The target is an Rrf2 family transcriptional regulator from Actinomycetota: MDLTLSRRGDYVVRAAIGLAAAWDGNGAYRKIREVAEEMRLPASYTPQLLGILAKAGLAEAKAGRGGGYRLTRHPEEISLLEVIEAAEGDLVSRRCPLRGGPCRWDDVCALHPTWSRASEAIRAILAGTSLLEVARVDRHLDEGGTIPLPPTGHRRTSHRHGRRRSRGLAAS

The starting binder is a nanobody (VHH): QVQLQESGGGLVQAGGSLRLSCAASGSISNINAMTWYRQAPGKQREWVATMYSTGLTDYASSVEGRFTLSRDNAKNTVYLQMNSLKPEDTAVYYCNLREGAVRYWGQGTQVTVSS

Predicted complex (target, then binder):
């Protein structure tokens, strides 16, 4: 069993962090290109990623000069679970873990009570994490900070890193 | 159920300071975040500052550098130290606690800053 996001899920979460990081107290709109550059997203794919957030009611678009995308709520009011499920659908299948086939006792099995608790625990942890918190951790790491959890083992990018712009005297 | 009680509000002259407290009680298993909001008469509720379980903090740009969060884990209490207060800081200040998907709200405490 491998609890991982799809590539689309990864990119949608990055796009959401980009919108949260630019929150300036008034919810200013952000250009698609700016989000793509800051979050290292494929430029041609970024409109679709932001569209996924918009379809889920997490972002909204404005056309024309001064337009772009913004979150529909303050990022402290948006959960990480909401963002993930916008991209992935239900994070954990409601089907039986025994390969999704028919249950031996209709719609239940011996694993059902424990599996249901595990599924709810995953959802609860992600629902308890705000997008603001994820964006704050992202900024902390970008500033050279560390986190007290084991690293994922992902290889570092071999490409030259684009400069991340910090907000001037504005607070996060 | 979790109960939140704000305290420390009052009347203060511009340039002055106040310290708000938000004490949480009841069946508390895991605090994800404690947040201060404020609402002035006729305005929408405004996010002020958040402290995460990690100890990281975030502040609205309007209060950055003037307001400071701190906590006392033994008392399940978060404090908002408000310095260099301005008349525009006048509002009812609400504490919010996030535990999983559930948000708990306090009753609010009035802060009035006179010129």
């Amino acid at each position: 069993m491998d609890l991982t996001l799809s590539r689309r899920g990864d990119y949608v979460v990055r796009a959401a962090i980009g919108l949260a990081a630019a929150w300036d107290g008034n919810g200013a709109y952000r250009k698609i290109r700016e989000v793509a550059e800051e979050m290292r997203l494929p430029a041609s794919y970024t409109p679709q990623l932001l569209g996924i957030l918009a379809k889920a009611g997490l972002a909204e678009a404005k056309a024309g000069r001064g337009g772009g995308y913004r979150l529909t709520r303050h990022p402290e009011e948006i959960s990480l679970l909401e963002v993930i499920e916008a991209a992935e659908g239900d994070l954990v299948s409601r089907r039986c873990p025994l390969r999704g086939g028919p249950c031996r006792w209709d719609d239940v099995c011996a694993l059902h009570p424990t599996w249901s608790r595990a599924s709810e625990a995953i959802r609860a942890i992600l629902a308890g994490t705000s997008l603001l918190e994820v964006a704050r951790v992202d900024r902390h790491l970008d500033e050279g900070g560390t986190i007290p959890l084991p690293p994922t083992g992902h290889r570092r990018t071999s490409h030259r890193h684009g400069r991340r712009r910090s907000r001037g005297l504005a607070a996060s | 159920q979790v109960q939140l009680q704000e305290s420390g509000g009052g009347l203060v002259q511009a340039g002055g300071s106040l310290r708000l407290s938000c004490a949480a009680s009841g069946s508390i298993s895991n605090i994800n975040a404690m947040t201060w909001y404020r609402q002035a008469p006729g305005k929408q509720r405004e996010w002020v500052a958040t402290m995460y379980s990690t100890g990281l903090t975030d502040y609205a740009s309007s209060v950055e550098g003037r307001f400071t969060l701190s906590r006392d884990n033994a008392k399940n209490t978060v404090y908002l130290q408000m310095n260099s207060l301005k008349p525009e800081d006048t509002a009812v200040y609400y504490c919010n606690l996030r535990e999983g998907a559930v948000r708990y709200w306090g009753q609010g405490t009035q802060v009035t800053v006179s010129s």

The site is mostly helical. On one side, the target presents His74 and the acidic Glu76 and Glu77. On the other, Ala124, Ile125, Gly128, Leu132 and Val137 offer nonpolar surface alongside the charged Glu133, Arg136 and Arg139.

Numbering is sequential along each chain and follows no antibody scheme. Every structure and effect here is a model's prediction, with nothing measured in a laboratory. Each trial modifies the reference, the best design so far, and is compared with it.

## Trial 1: position 103

Arg103Thr, in CDR3, is predicted to diminish binding. The arginine forms a salt bridge with target Glu76 and a hydrogen bond to its backbone. Short, neutral threonine probably cannot do the same, and the variant has no reliable placement.

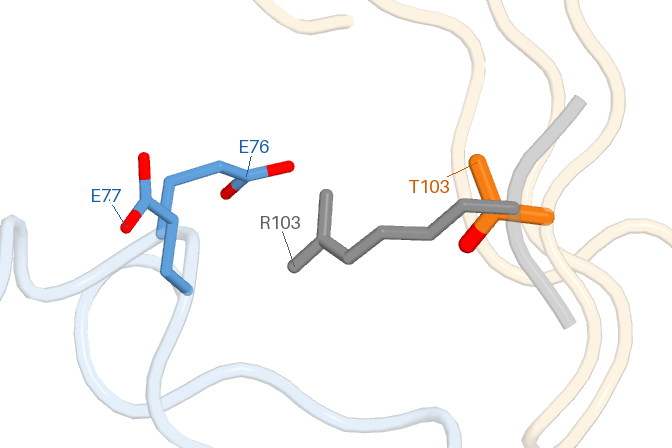
Arg103Thr near target Glu76 and Glu77, with the old side chain gray, the new one orange and target residues blue. Each close-up shows one of several predicted models, with close polar atoms joined by dashes; the text follows the consensus of the predictions, so the two can differ.

## Trial 2: position 98

With Arg98Glu, also in CDR3, predicted binding is greatly reduced. Arg98 likewise pairs with target Glu76, so the replacement plausibly turns attraction into repulsion. The model cannot place this variant with confidence, and the starting design remains the reference.

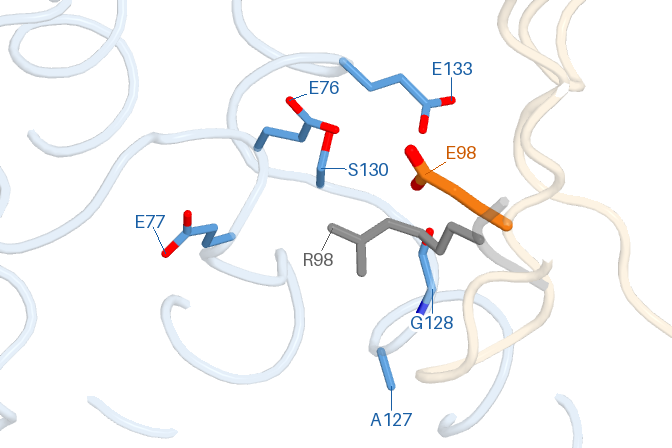
Arg98Glu with target Glu76, Glu77, Gly128 and Glu133.

## Trial 3: position 52

Tyr52Val, in CDR2, is predicted to boost binding greatly. Tyrosine lies against target Leu132, Glu133 and Arg136, whereas valine keeps only Glu133.

Elsewhere, binder Thr50 meets target Leu132, and binder Tyr37 and Arg98 gain hydrogen bonds to target Glu77 and Ser130, respectively. Binder Thr35 loses its bond to Glu76, and Trp47 its contact with Leu132. Removing the ring or its hydroxyl may let the surfaces settle together better. Val52 is carried forward.

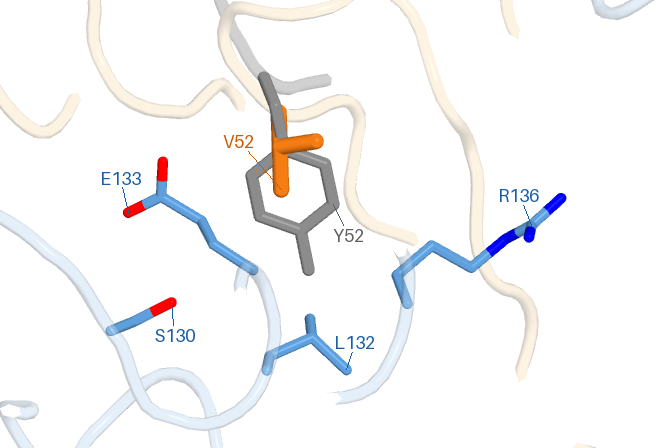
Tyr52Val beside target Leu132, Glu133 and Arg136.

## Trial 4: position 100

Gly100Tyr makes the nanobody less likely to bind, by the model. This CDR3 glycine only grazes target Gly128, while tyrosine rests on Ala124. New hydrogen bonds appear elsewhere, but binder Arg98 loses a salt bridge to target Glu133, which may outweigh the gains. The reference stands.

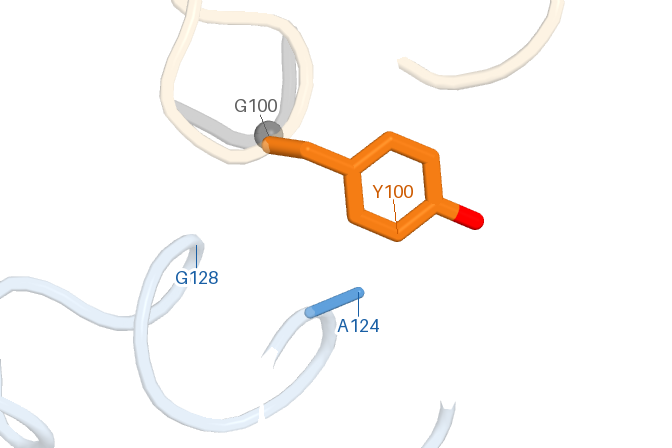
Gly100Tyr near target Ala124 and Gly128.

## Trial 5: positions 35, 56 and 103

Thr35Arg + Leu56Glu + Arg103Asn reduces predicted binding. Arg35, in CDR1, gains a salt bridge to target Glu76, but Asn103 gives up the arginine's bonds to that residue. In CDR2, Glu56 only skims the surface where leucine nestles against target Arg136, Val137 and His140. The binder also shifts, breaking CDR2's polar links to Arg136 and Arg139. No single replacement can be blamed, and none is kept.

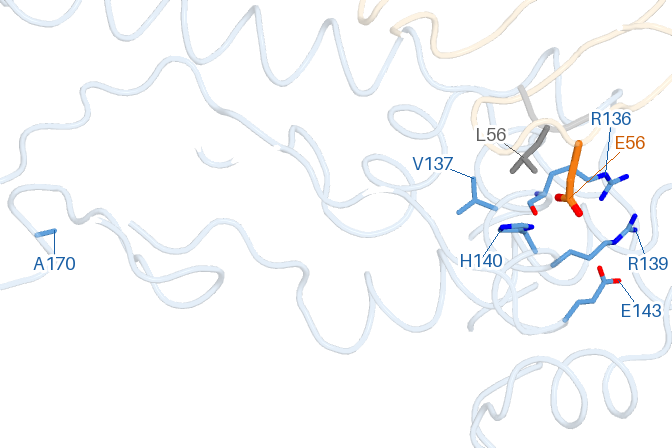
Leu56Glu with target Arg136, Val137, Arg139 and His140.

## Trial 6: positions 57 and 100

With Thr57Asp + Gly100Tyr, predicted binding is improved. Tyr100 again rests on target Ala124, and Asp57, in CDR2, preserves the backbone hydrogen bond to target Arg136. Binder Thr35 and Tyr37 gain hydrogen bonds to Glu76, though some packing on Leu132 is lost.

Since Gly100Tyr alone sets this same reference back, Asp57 makes the difference in its company. A negative charge may suit the target's nearby arginines, although Asp57 shows no salt bridge. Both replacements enter the reference.

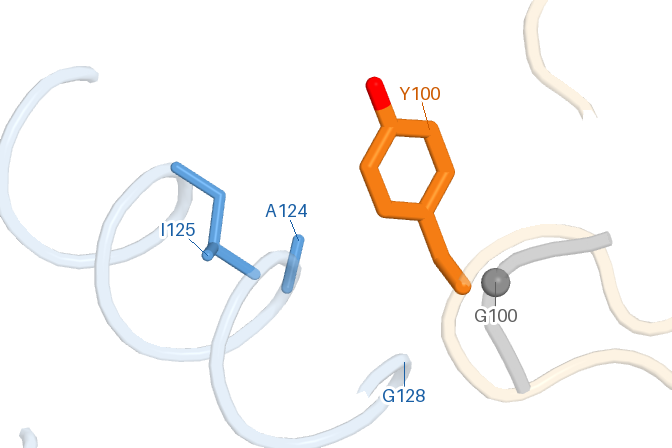
Gly100Tyr beside target Ala124, Ile125 and Gly128.

## Trial 7: position 31

Ile31Val, in CDR1, is predicted to diminish binding and is set aside. Neither side chain makes lasting contact with the target, and other binder residues actually gain interactions, so the contacts do not explain the result.

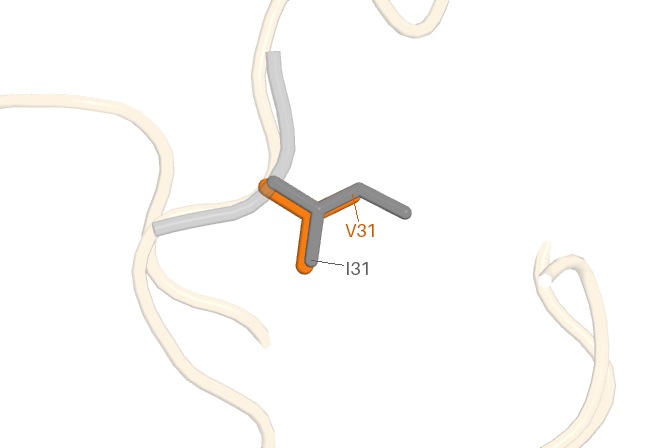
Ile31Val, with no target residue close enough to show.

## Trial 8: positions 57 and 103

Asp57Glu + Arg103Gly leaves the design far less likely to bind, by the model, and without a dependable binding geometry. Glutamate retains the charge at 57, but glycine removes the side chain that holds target Glu76. Trial 1 makes that loss the likelier cause, though Glu57 may contribute. Neither is kept.

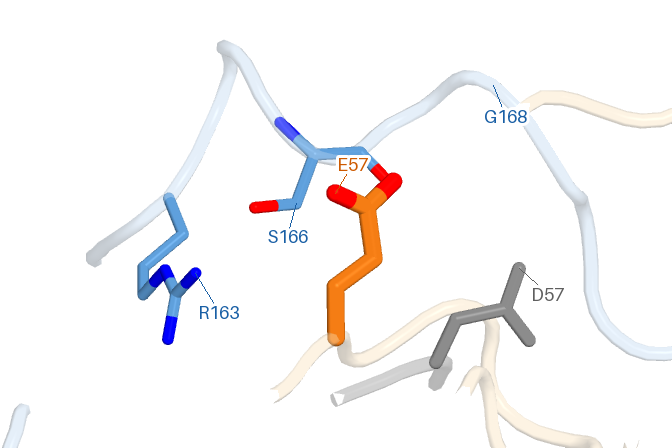
Asp57Glu with target Arg163, Ser166 and Gly168.

## Trial 9: positions 52, 57 and 101

Val52Ala + Asp57Ser + Ala101Leu sharply reduces predicted binding. It trims the side chain touching target Glu133, removes a charge near Arg136, and adds bulk where CDR3 brushes target Ala127. The modelled complex is too uncertain to separate these effects, and the reference holds.

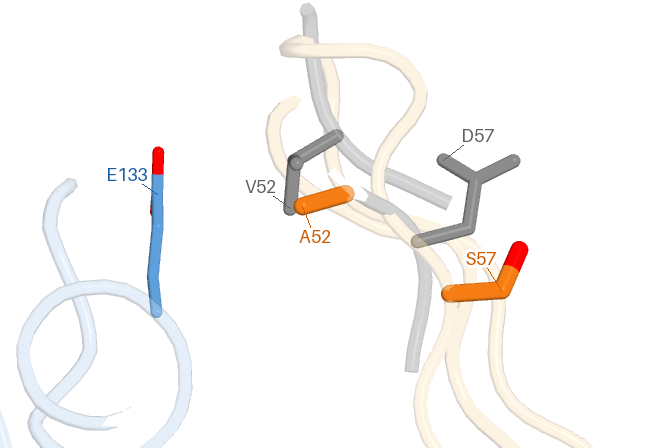
Val52Ala and Asp57Ser with target Glu133.

## Trial 10: position 35

Thr35Ser is predicted to diminish binding greatly. Threonine both hydrogen-bonds to target Glu76 and presses against it, whereas serine scarcely reaches it. In this reference, threonine's methyl group may fill space and orient the hydroxyl. Thr35 stays.

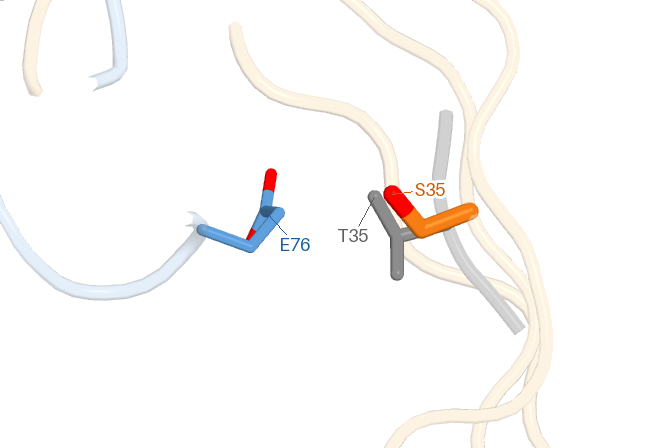
Thr35Ser beside target Glu76.

## Trial 11: positions 98 and 100

With Arg98Glu + Tyr100Arg, the model finds the design much less likely to bind and settles on no clear arrangement. As in trial 2, an acid near target Glu76 is probably repelled, and arginine may be a poor substitute for the ring against nonpolar Ala124. Both are discarded.

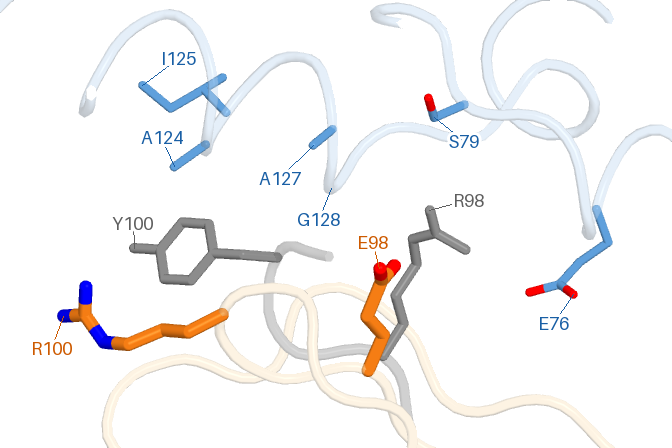
Arg98Glu + Tyr100Arg laid onto the reference's pose, near target Glu76, Ala124, Ile125 and Gly128.

## Trial 12: positions 31, 35 and 52

Ile31Val + Thr35Ser + Val52Phe is predicted to boost binding. Val31 has no stable target contact and Ser35 loses the hydrogen bond to Glu76, but Phe52 spreads beyond target Glu133 onto Leu132 and Arg136. Binder Arg98 also gains a hydrogen bond to the Glu76 backbone.

The first two replacements are each unfavorable alone, making Phe52 the probable source of the gain, though it is not tested separately. It covers the same residues as the original tyrosine, which suggests that the hydroxyl, rather than the ring, is tyrosine's drawback. All three are carried forward.

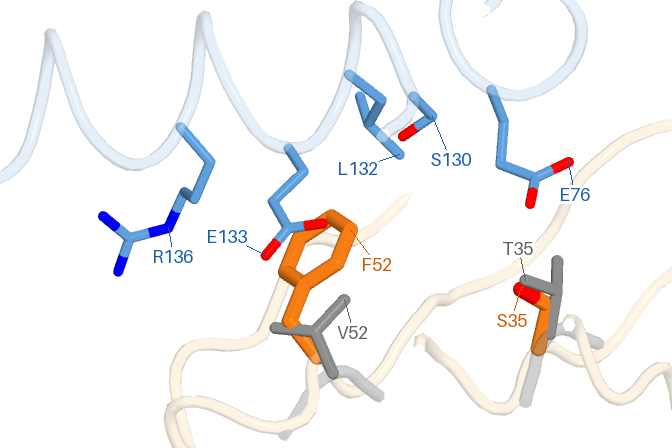
Val52Phe and Thr35Ser with target Glu76, Leu132, Glu133 and Arg136.

## Trial 13: position 35

Ser35Thr leaves predicted binding essentially unchanged. Threonine regains close contact with target Glu76 but not the hydrogen bond. The contrast with trial 10 suggests that this position's importance depends on the rest of the interface, perhaps on Phe52. Ser35 remains.

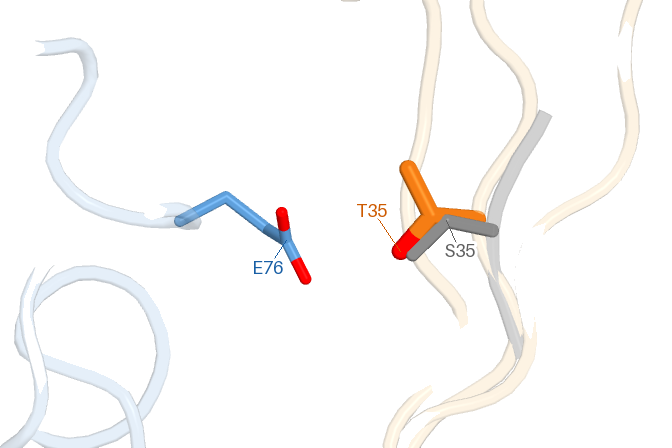
Ser35Thr beside target Glu76.

## Trial 14: positions 96, 98 and 100

Asn96Thr + Arg98Tyr + Tyr100Asn, all in CDR3, makes binding less likely, by the model. Tyr98 still lies on target Gly128 but lacks arginine's bonds to Glu76. Asn100 loses the ring's packing on Ala124 and Ile125, and Thr96 loses a faint contact with Glu76. Polar and nonpolar losses may both matter, and the reference is retained.

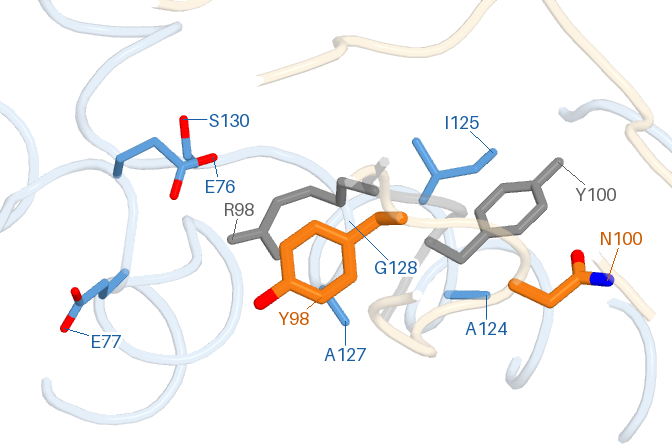
Arg98Tyr and Tyr100Asn with target Glu76, Ala124, Ile125 and Gly128.

## Trial 15: positions 53, 56 and 103

After Ser53His + Leu56Gln + Arg103His, predicted binding is strongly reduced. His53 adds only a glancing contact with target Glu133. Gln56 hydrogen-bonds to target Arg136 but leaves Val137 and His140, while His103 leans on Glu77 instead of bonding to Glu76. Binder Tyr37, Trp47 and Arg98 also lose interactions with Glu76, and new contacts with Glu77 apparently cannot compensate. The variant is dropped.

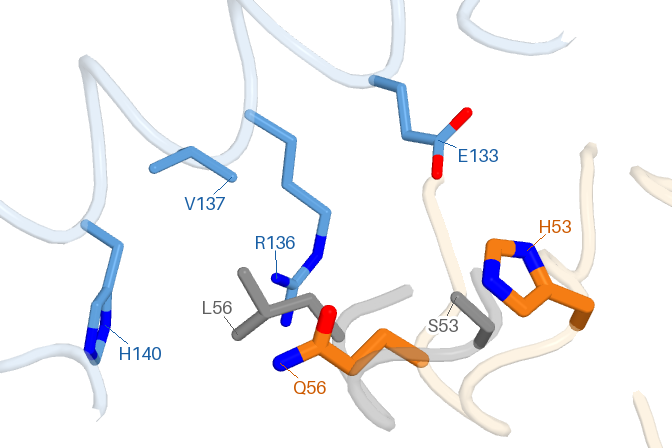
Leu56Gln and Ser53His with target Glu133, Arg136, Val137 and His140.

## Trial 16: position 32

Asn32Tyr, in CDR1, is predicted to diminish binding. Tyrosine keeps asparagine's contact with target Gly128 and adds Ile125, so the contacts offer no clear reason for the decline. Asn32 stays.

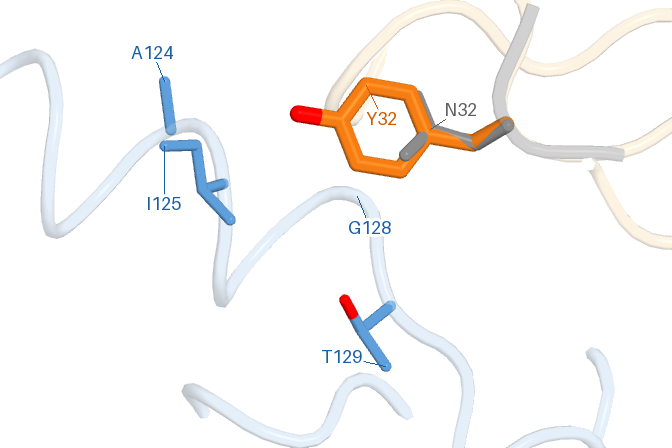
Asn32Tyr near target Ala124, Ile125, Gly128 and Thr129.

## Trial 17: positions 50, 52 and 57

Thr50His + Phe52Leu + Asp57Ser greatly reduces predicted binding. These CDR2 replacements put a larger polar group near target Glu76 and Leu132, remove the aromatic ring, and neutralize the charge near Arg136. With no trustworthy model of the complex, the cause remains open, and none is adopted.

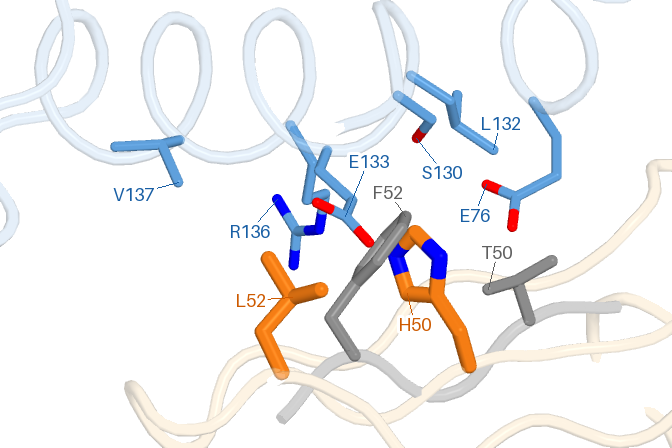
Phe52Leu and Thr50His with target Glu76, Leu132, Glu133 and Arg136.

## The resulting design

The best design is that of trial 12, which differs from the start by Ile31Val + Thr35Ser + Tyr52Phe + Thr57Asp + Gly100Tyr. By the model, it is far more likely to bind than the starting nanobody, and its interface is confidently predicted.

Its sequence is: QVQLQESGGGLVQAGGSLRLSCAASGSISNVNAMSWYRQAPGKQREWVATMFSTGLDDYASSVEGRFTLSRDNAKNTVYLQMNSLKPEDTAVYYCNLREYAVRYWGQGTQVTVSS

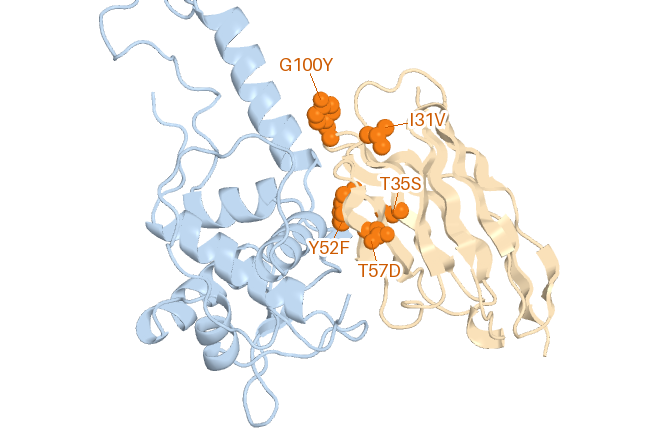
The whole final complex, with the target pale blue, the binder pale orange and side chains that differ from the start as orange spheres.

The predictions favor a binder that surrounds target Glu76. Arginines at 98 and 103 engage both its charge and its backbone, supported by framework Tyr37 and by Trp47, which also covers target His74 and Leu132.

Along the target's Leu132 to His140 stretch, they favor nonpolar Phe52 and Leu56 beside acidic Asp57 and Asp58, the last pairing with target Arg139. Binder Asn32 rests on Gly128, and Tyr100 covers Ala124 and Ile125, though its gain appears only together with Asp57. Position 35 accepts serine or threonine in the final setting.

The changes to avoid, by these predictions, are losing either arginine, placing an acid at 98, and putting tyrosine at 32 or, probably, 52. Polar side chains at 56 and serine at 57 also look unfavorable, although they are seen only alongside other replacements.